# Side-chain swaps in a nanobody against a Salibacterium protein

The target is a PD(D/E)XK endonuclease domain-containing protein from Salibacterium.

Target sequence: MAHKTAITGEVSELTVDRILLANGWQVSKPVVAEAYDRVVIDPANERRLKAQIKTMRVREDRDGALVIPATKGNGSPYTAEDCDLMIGVLGETIYVTETRGILEYWSDETTASQRWVSMEMPRPAGEMLVH

Starting nanobody, numbered sequentially along the chain: QVQLQESGGGLVQAGGSLRLSCTYSGQIGLNDKIGWFRQAPGKERETVATIFVNFDQTQYADAVKGRFTISRDNAKDTVYLEMNSLKPEDTAVYYCASTEWLDDGSRRINWGQGTQVTVSS

Predicted complex (target, then binder):
Amino acid sequence: MAHKTAITGEVSELTVDRILLANGWQVSKPVVAEAYDRVVIDPANERRLKAQIKTMRVREDRDGALVIPATKGNGSPYTAEDCDLMIGVLGETIYVTETRGILEYWSDETTASQRWVSMEMPRPAGEMLVH
Amino acid sequence: QVQLQESGGGLVQAGGSLRLSCTYSGQIGLNDKIGWFRQAPGKERETVATIFVNFDQTQYADAVKGRFTISRDNAKDTVYLEMNSLKPEDTAVYYCASTEWLDDGSRRINWGQGTQVTVSS
Repeated sequence: MAHKTAITGEVSELTVDRILLANGWQVSKPVVAEAYDRVVIDPANERRLKAQIKTMRVREDRDGALVIPATKGNGSPYTAEDCDLMIGVLGETIYVTETRGILEYWSDETTASQRWVSMEMPRPAGEMLVH
Repeated sequence: QVQLQESGGGLVQAGGSLRLSCTYSGQIGLNDKIGWFRQAPGKERETVATIFVNFDQTQYADAVKGRFTISRDNAKDTVYLEMNSLKPEDTAVYYCASTEWLDDGSRRINWGQGTQVTVSS
């Protein structure tokens, strides 16, 4: 039986894959374990970026602040050498921020999409019109 | 430190159009924003539109949705504000600014000098 933490992490990775692909991004996974989970390509700029994916936390002791955790198993932060982006998953929304070598990335709940690039599944029907 | 210079302001009749330009120099982080803000006489400065320059993701104030478009040309280090269907209420000094998110949770805002937009009836 898979450990619940491992299942949660895999669900978060699949959620990112689904949302990025639906938004026109290319997504690749390394064959062997790396310090990043995916290589992603944004259709707007075509840059190849290494992304680490994390399940976000909500800190009720900090007025519901949203947190993208960025600590490795050895207690050190993910750095720009490890990955270009930290991607946090909260429900059906993902948030993207540049890796800056800190242990956690914080936002209040109401400004997260102003502070971080955010994505959800595209809206149906109206976004599928071809012109 | 990012430096920004606005241009393109002027006098225009209601219903008209104007395009503002913001040329920037200095280091822009991958996740940093540039935006347009405005301040009418006797009013507080307010956000008009912002763009994540490297991800081309935009946000608009409700008062300008459908009339204004923010865009970027990264080859020229320039952000534009295309203003259509202008109203006298849009009269203000328009500022370009860059914002970056600091690790302590605060932000730094670097302001341009401003450009006057006047919409006559």

All structures here are computed, and every effect on binding is a prediction drawn from them, not a measurement.

## Design 1: W101A

W101A, in CDR3, moves predicted binding downward. The binder's Trp101 rests against target Arg115, whereas alanine only grazes target Arg100. Binder Arg107 also ends up near the like charge of Arg115. Losing a broad ring beside that arginine, together with the new repulsion, probably explains the drop.

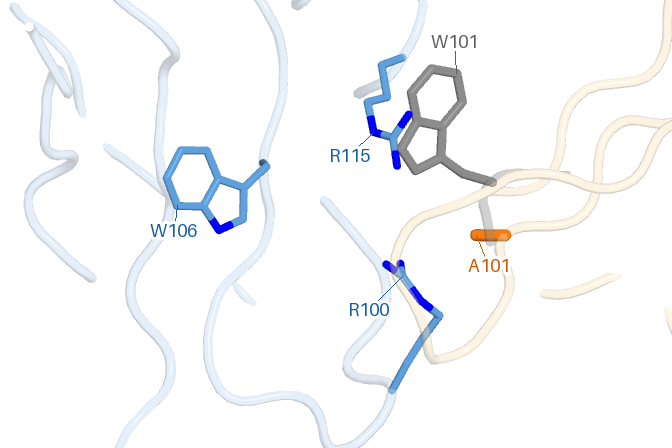
W101A with target Arg100, Trp106 and Arg115; the old side chain is gray, the new one orange and the target's residues blue. These views use one predicted model apiece and draw its polar contacts as dashes; a bond that most other predictions lack is treated as absent in the text.

## Design 2: Q57T

The CDR2 variant Q57T is predicted to bind less favorably than the best design so far. Gln57 lies against target Val117 and hydrogen-bonds to the backbone of Ser118. Threonine hardly reaches either, so it seems too short for this strand.

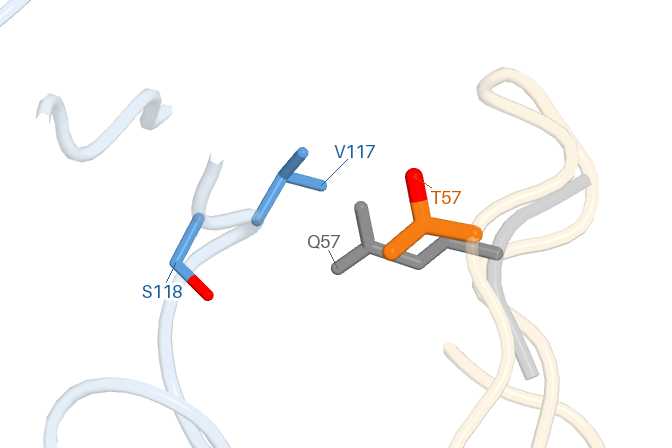
Q57T with target Val117 and Ser118.

## Design 3: F55P

If we introduce F55P in CDR2, we see much looser predicted binding. Phe55 nestles against the target's hydrophobic Trp25 and Val117, while the proline variant cannot be placed reliably on the target. Proline removes the aromatic ring and restricts the backbone, and either could be responsible.

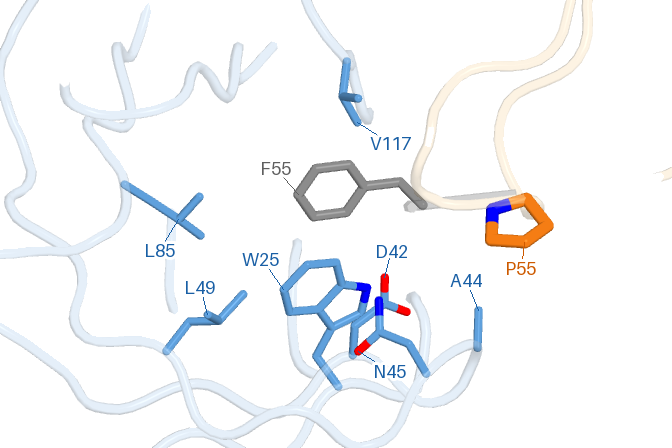
F55P laid onto the earlier design's pose, with target residues including Trp25 and Val117.

## Design 4: N54D

The binder's CDR2 is changed by N54D, and modeled binding suffers. Asn54 makes a backbone hydrogen bond with target Asn45 and also hydrogen-bonds to Arg47. Aspartate keeps only the Asn45 bond, and its charge yields no salt bridge with Arg47. Binder Phe55 gains contact with target Val96, apparently too little to compensate.

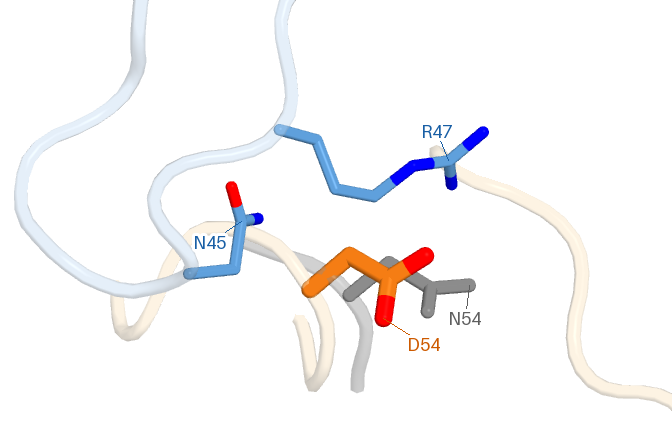
N54D with target Asn45 and Arg47.

## Design 5: F52M

F52M, in CDR2, sends predicted binding sharply downward. Phe52 lies across target Arg115, Trp116 and Val117, and with methionine no dependable binding arrangement emerges. A flexible hydrophobic chain seems a poor substitute for a flat ring here.

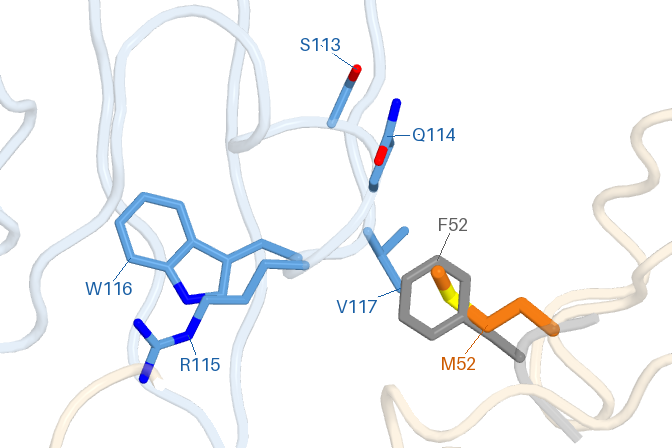
F52M with target Ser113 through Val117.

## Design 6: N31Y

In complex with the target, the CDR1 variant N31Y is expected to bind less favorably than the best design so far. Asn31 sits against target Thr97 and hydrogen-bonds to it. Tyrosine instead meets target Leu85, Val96 and Val117, and binder Asn54 loses its bond to target Arg47. The new hydrophobic contacts apparently do not repay the loss of a close polar fit.

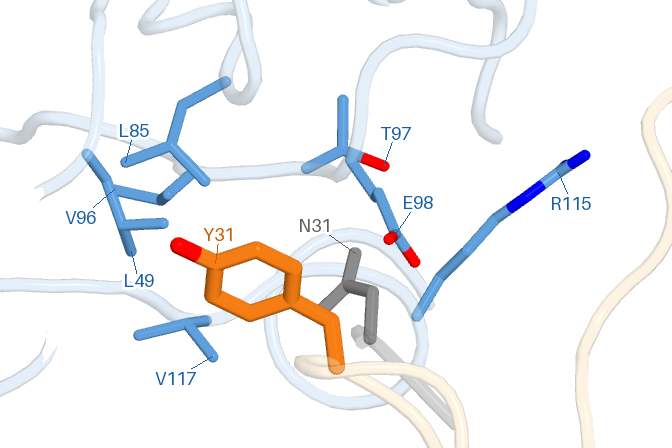
N31Y with target residues including Leu85, Val96, Thr97 and Val117.

## Design 7: F52G

With F52G, we expect far looser binding. Glycine leaves no side chain to cover target Arg115, Trp116 and Val117, and the complex has no trustworthy modeled arrangement. Together with methionine, this suggests that the CDR2 ring is an anchor.

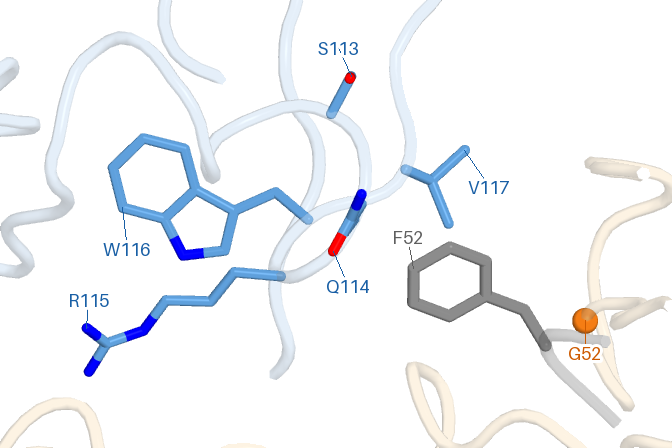
F52G with target Ser113 through Val117.

## Design 8: T99I

The binder's CDR3 is changed by T99I, and predicted binding improves. Neither threonine nor isoleucine keeps consistent contact with the target, but binder Trp101 now also leans on target Thr111. The effect is probably indirect, with the larger hydrophobic side chain perhaps helping to position the loop. T99I is carried forward in the best design so far.

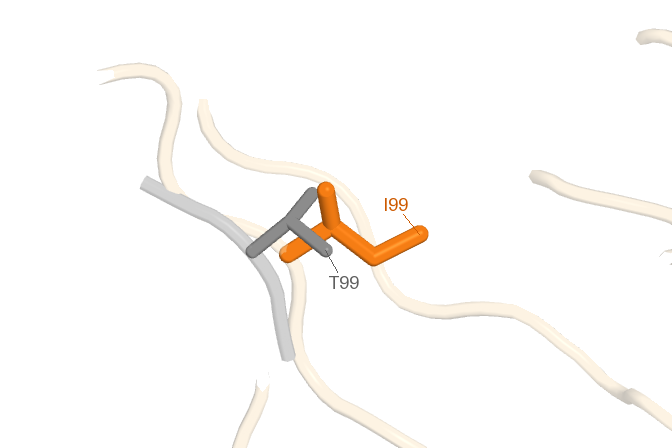
T99I, with no target residue close enough to be drawn.

## Design 9: D103V

D103V, in CDR3, leaves predicted binding about level. Asp103 forms a salt bridge with target Arg100 and touches Ile102, while valine lies against both without the charge pairing. Binder Trp101 gains a backbone hydrogen bond with target Arg100 but leaves Thr111. These changes may cancel, and Asp103 stays.

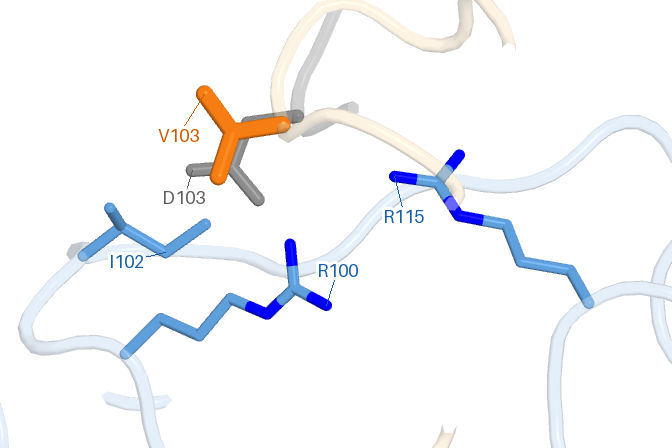
D103V with target Arg100, Ile102 and Arg115.

## Design 10: Q57D

The Q57D variant is predicted to bind less favorably than the best design so far. Here CDR2's Gln57 hydrogen-bonds to the backbone of target Ser118, while aspartate only brushes Val117 and Ser118. Like threonine, it is shorter than glutamine, so reach is the likely shared problem.

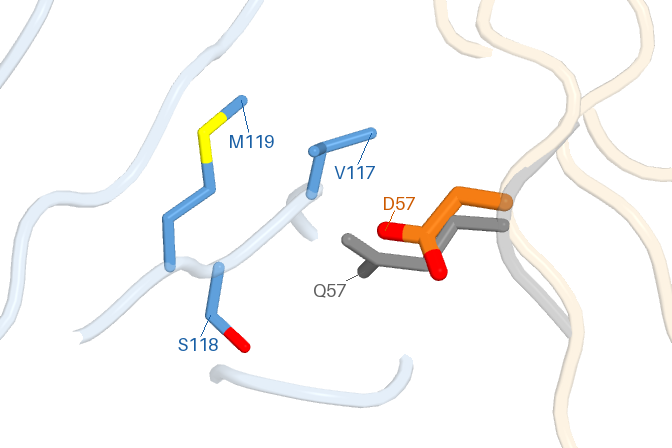
Q57D with target Val117, Ser118 and Met119.

## Design 11: L30P

If we introduce L30P in CDR1, predicted binding loosens. Leu30 touches target Glu98 and hydrogen-bonds to it through the binder's backbone. Proline keeps the touch but loses the bond, plausibly because it has no backbone NH. The binder's framework Arg72 also loses its bond to the backbone of target Ala44. Binder Asn54 gains a backbone bond with target Arg47 and Phe55 meets target Leu85 and Val96, but these seem insufficient.

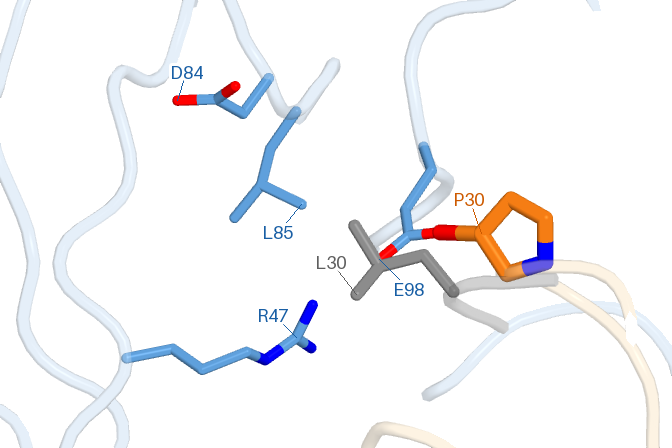
L30P with target Arg47, Asp84, Leu85 and Glu98.

## Design 12: N54F

The binder is changed by N54F, and modeled binding strengthens. Phenylalanine keeps this CDR2 position's backbone hydrogen bond with target Asn45. It trades the bond to Arg47 for close contact with Asn45, Arg47 and Leu49. Aspartate also lost the Arg47 bond but covered no new surface itself, so the ring's fit against leucine and the long arginine side chain may be the difference. N54F joins T99I in the best design so far.

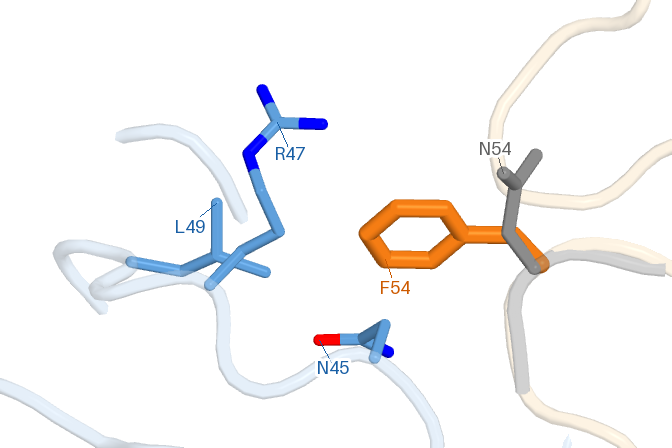
N54F with target Asn45, Arg47 and Leu49.

## Design 13: F52I

F52I takes predicted binding steeply downward. The ring spanning target Arg115, Trp116 and Val117 is gone, and the variant finds no convincing placement. Branched isoleucine fares as methionine did, suggesting that hydrophobicity alone is not enough at this CDR2 position.

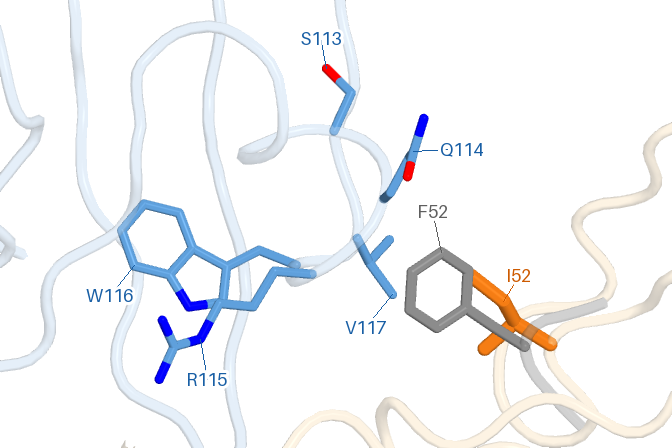
F52I with target Ser113 through Val117.

## Design 14: D32E

The CDR1 variant D32E is expected to bind about as favorably as the best design so far. Neither residue has a lasting contact with the target, so lengthening the side chain while keeping its charge probably leaves the interface undisturbed. Asp32 stays.

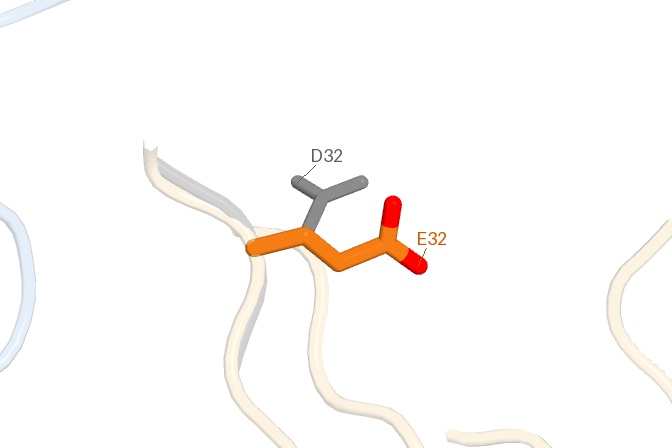
D32E, with no target residue near enough to be shown.

## Design 15: N31T

With N31T in CDR1, we expect roughly steady binding. Asn31 by now hydrogen-bonds to target Thr97 and the backbones of Val96 and Glu98. Threonine keeps only the Glu98 bond, still touches Thr97 and adds contact with Val117. Binder Gln57 regains its bond to the backbone of target Ser118, while Phe54 loses its packing against target Asn45, Arg47 and Leu49.

The contacts do not readily explain why this comes out even. A small polar residue does seem to fit where tyrosine did not. Asn31 stays.

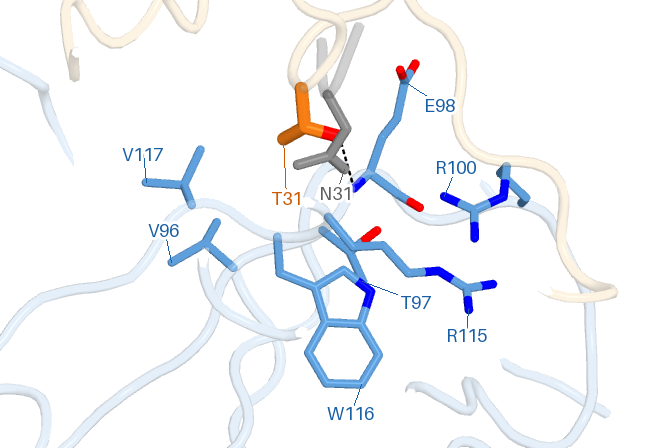
N31T with target residues including Val96, Thr97, Glu98 and Val117.

## Design 16: F52W

The binder is changed by F52W, with essentially no net effect on predicted binding. Tryptophan keeps contact with target Trp116 and Val117 and exchanges Arg115 for Gln114. Set beside methionine, glycine and isoleucine, this points to a need for a flat aromatic face in CDR2, with some latitude in size. Phe52 stays.

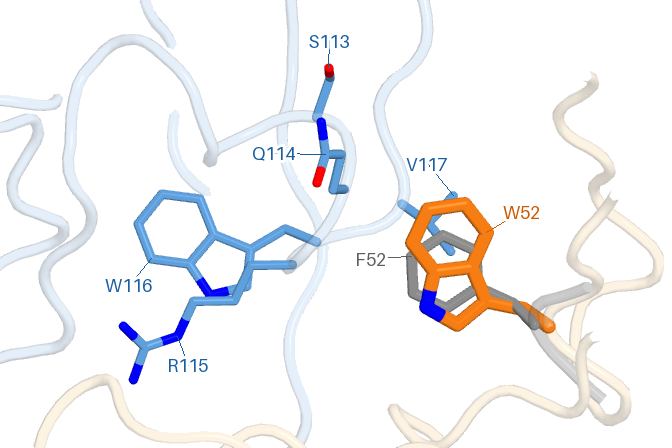
F52W with target Ser113 through Val117.

## Design 17: F55D

F55D drives predicted binding strongly downward. CDR2 loses the ring that meets target Trp25 and Val117, and the modeled placement becomes unreliable. A carboxylate is likely a poor match for this hydrophobic patch, and nearby target Asp42 might repel it.

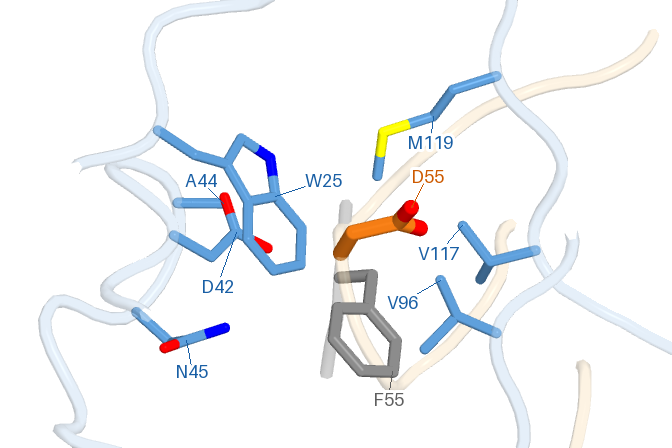
F55D laid onto the earlier design's pose, with target residues including Trp25, Asp42 and Val117.

## Design 18: F55S

The F55S variant is predicted to bind far less favorably than the best design so far. Serine still touches target Val117 but no longer meets Trp25. Binder Asn31 loses its packing against target Thr97 and its bond to the Glu98 backbone, and binder Phe54 no longer rests against target Asn45. Binder Gln57 does recover its bond to target Ser118.

Serine brings neither proline's rigidity nor aspartate's charge, so the missing ring is the likeliest common cause of these large drops.

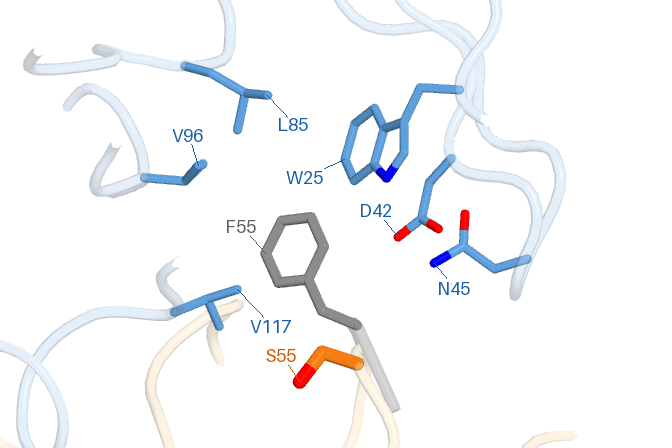
F55S with target residues including Trp25, Asn45 and Val117.

## The resulting design

The best design overall carries T99I and N54F. It is predicted to bind much better than the starting nanobody, with moderate confidence in the modeled interface.

Final sequence: QVQLQESGGGLVQAGGSLRLSCTYSGQIGLNDKIGWFRQAPGKERETVATIFVFFDQTQYADAVKGRFTISRDNAKDTVYLEMNSLKPEDTAVYYCASIEWLDDGSRRINWGQGTQVTVSS

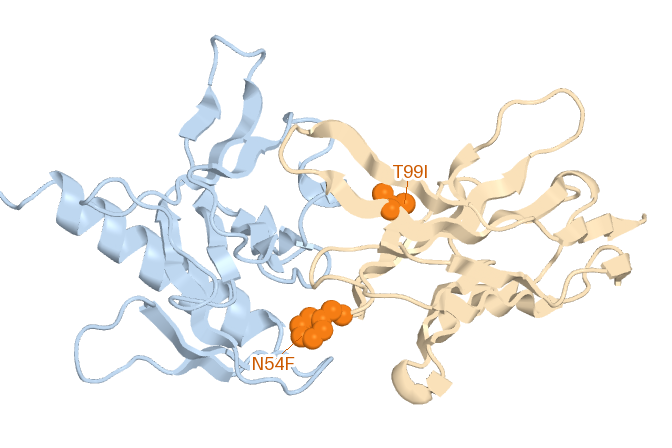
The whole final complex, with the target pale blue, the binder pale orange and the side chains that differ from the start as orange spheres.

## What this target wants from a binder

The predictions favor an aromatic CDR2 above all. Binder position 52 calls for phenylalanine or tryptophan against target Trp116 and Val117, and position 55 for phenylalanine against target Trp25 and Val117. Every non-aromatic replacement tried at either position carries a large predicted cost. Phenylalanine is also favored at 54, beside target Asn45, Arg47 and Leu49.

In CDR1, the models prefer leucine at 30, with its backbone free to bond to target Glu98, and a small polar residue at 31 beside target Thr97. In CDR3, they favor tryptophan at 101 against target Arg115 and isoleucine at 99, which probably acts indirectly. Binder position 103 accepts aspartate or valine beside target Arg100, and position 32 accepts either acidic residue.

Beyond keeping the rings at 52 and 55, the predictions advise against proline at 30, bulky tyrosine at 31, aspartate at 54, alanine at 101, and shortening Gln57 to threonine or aspartate.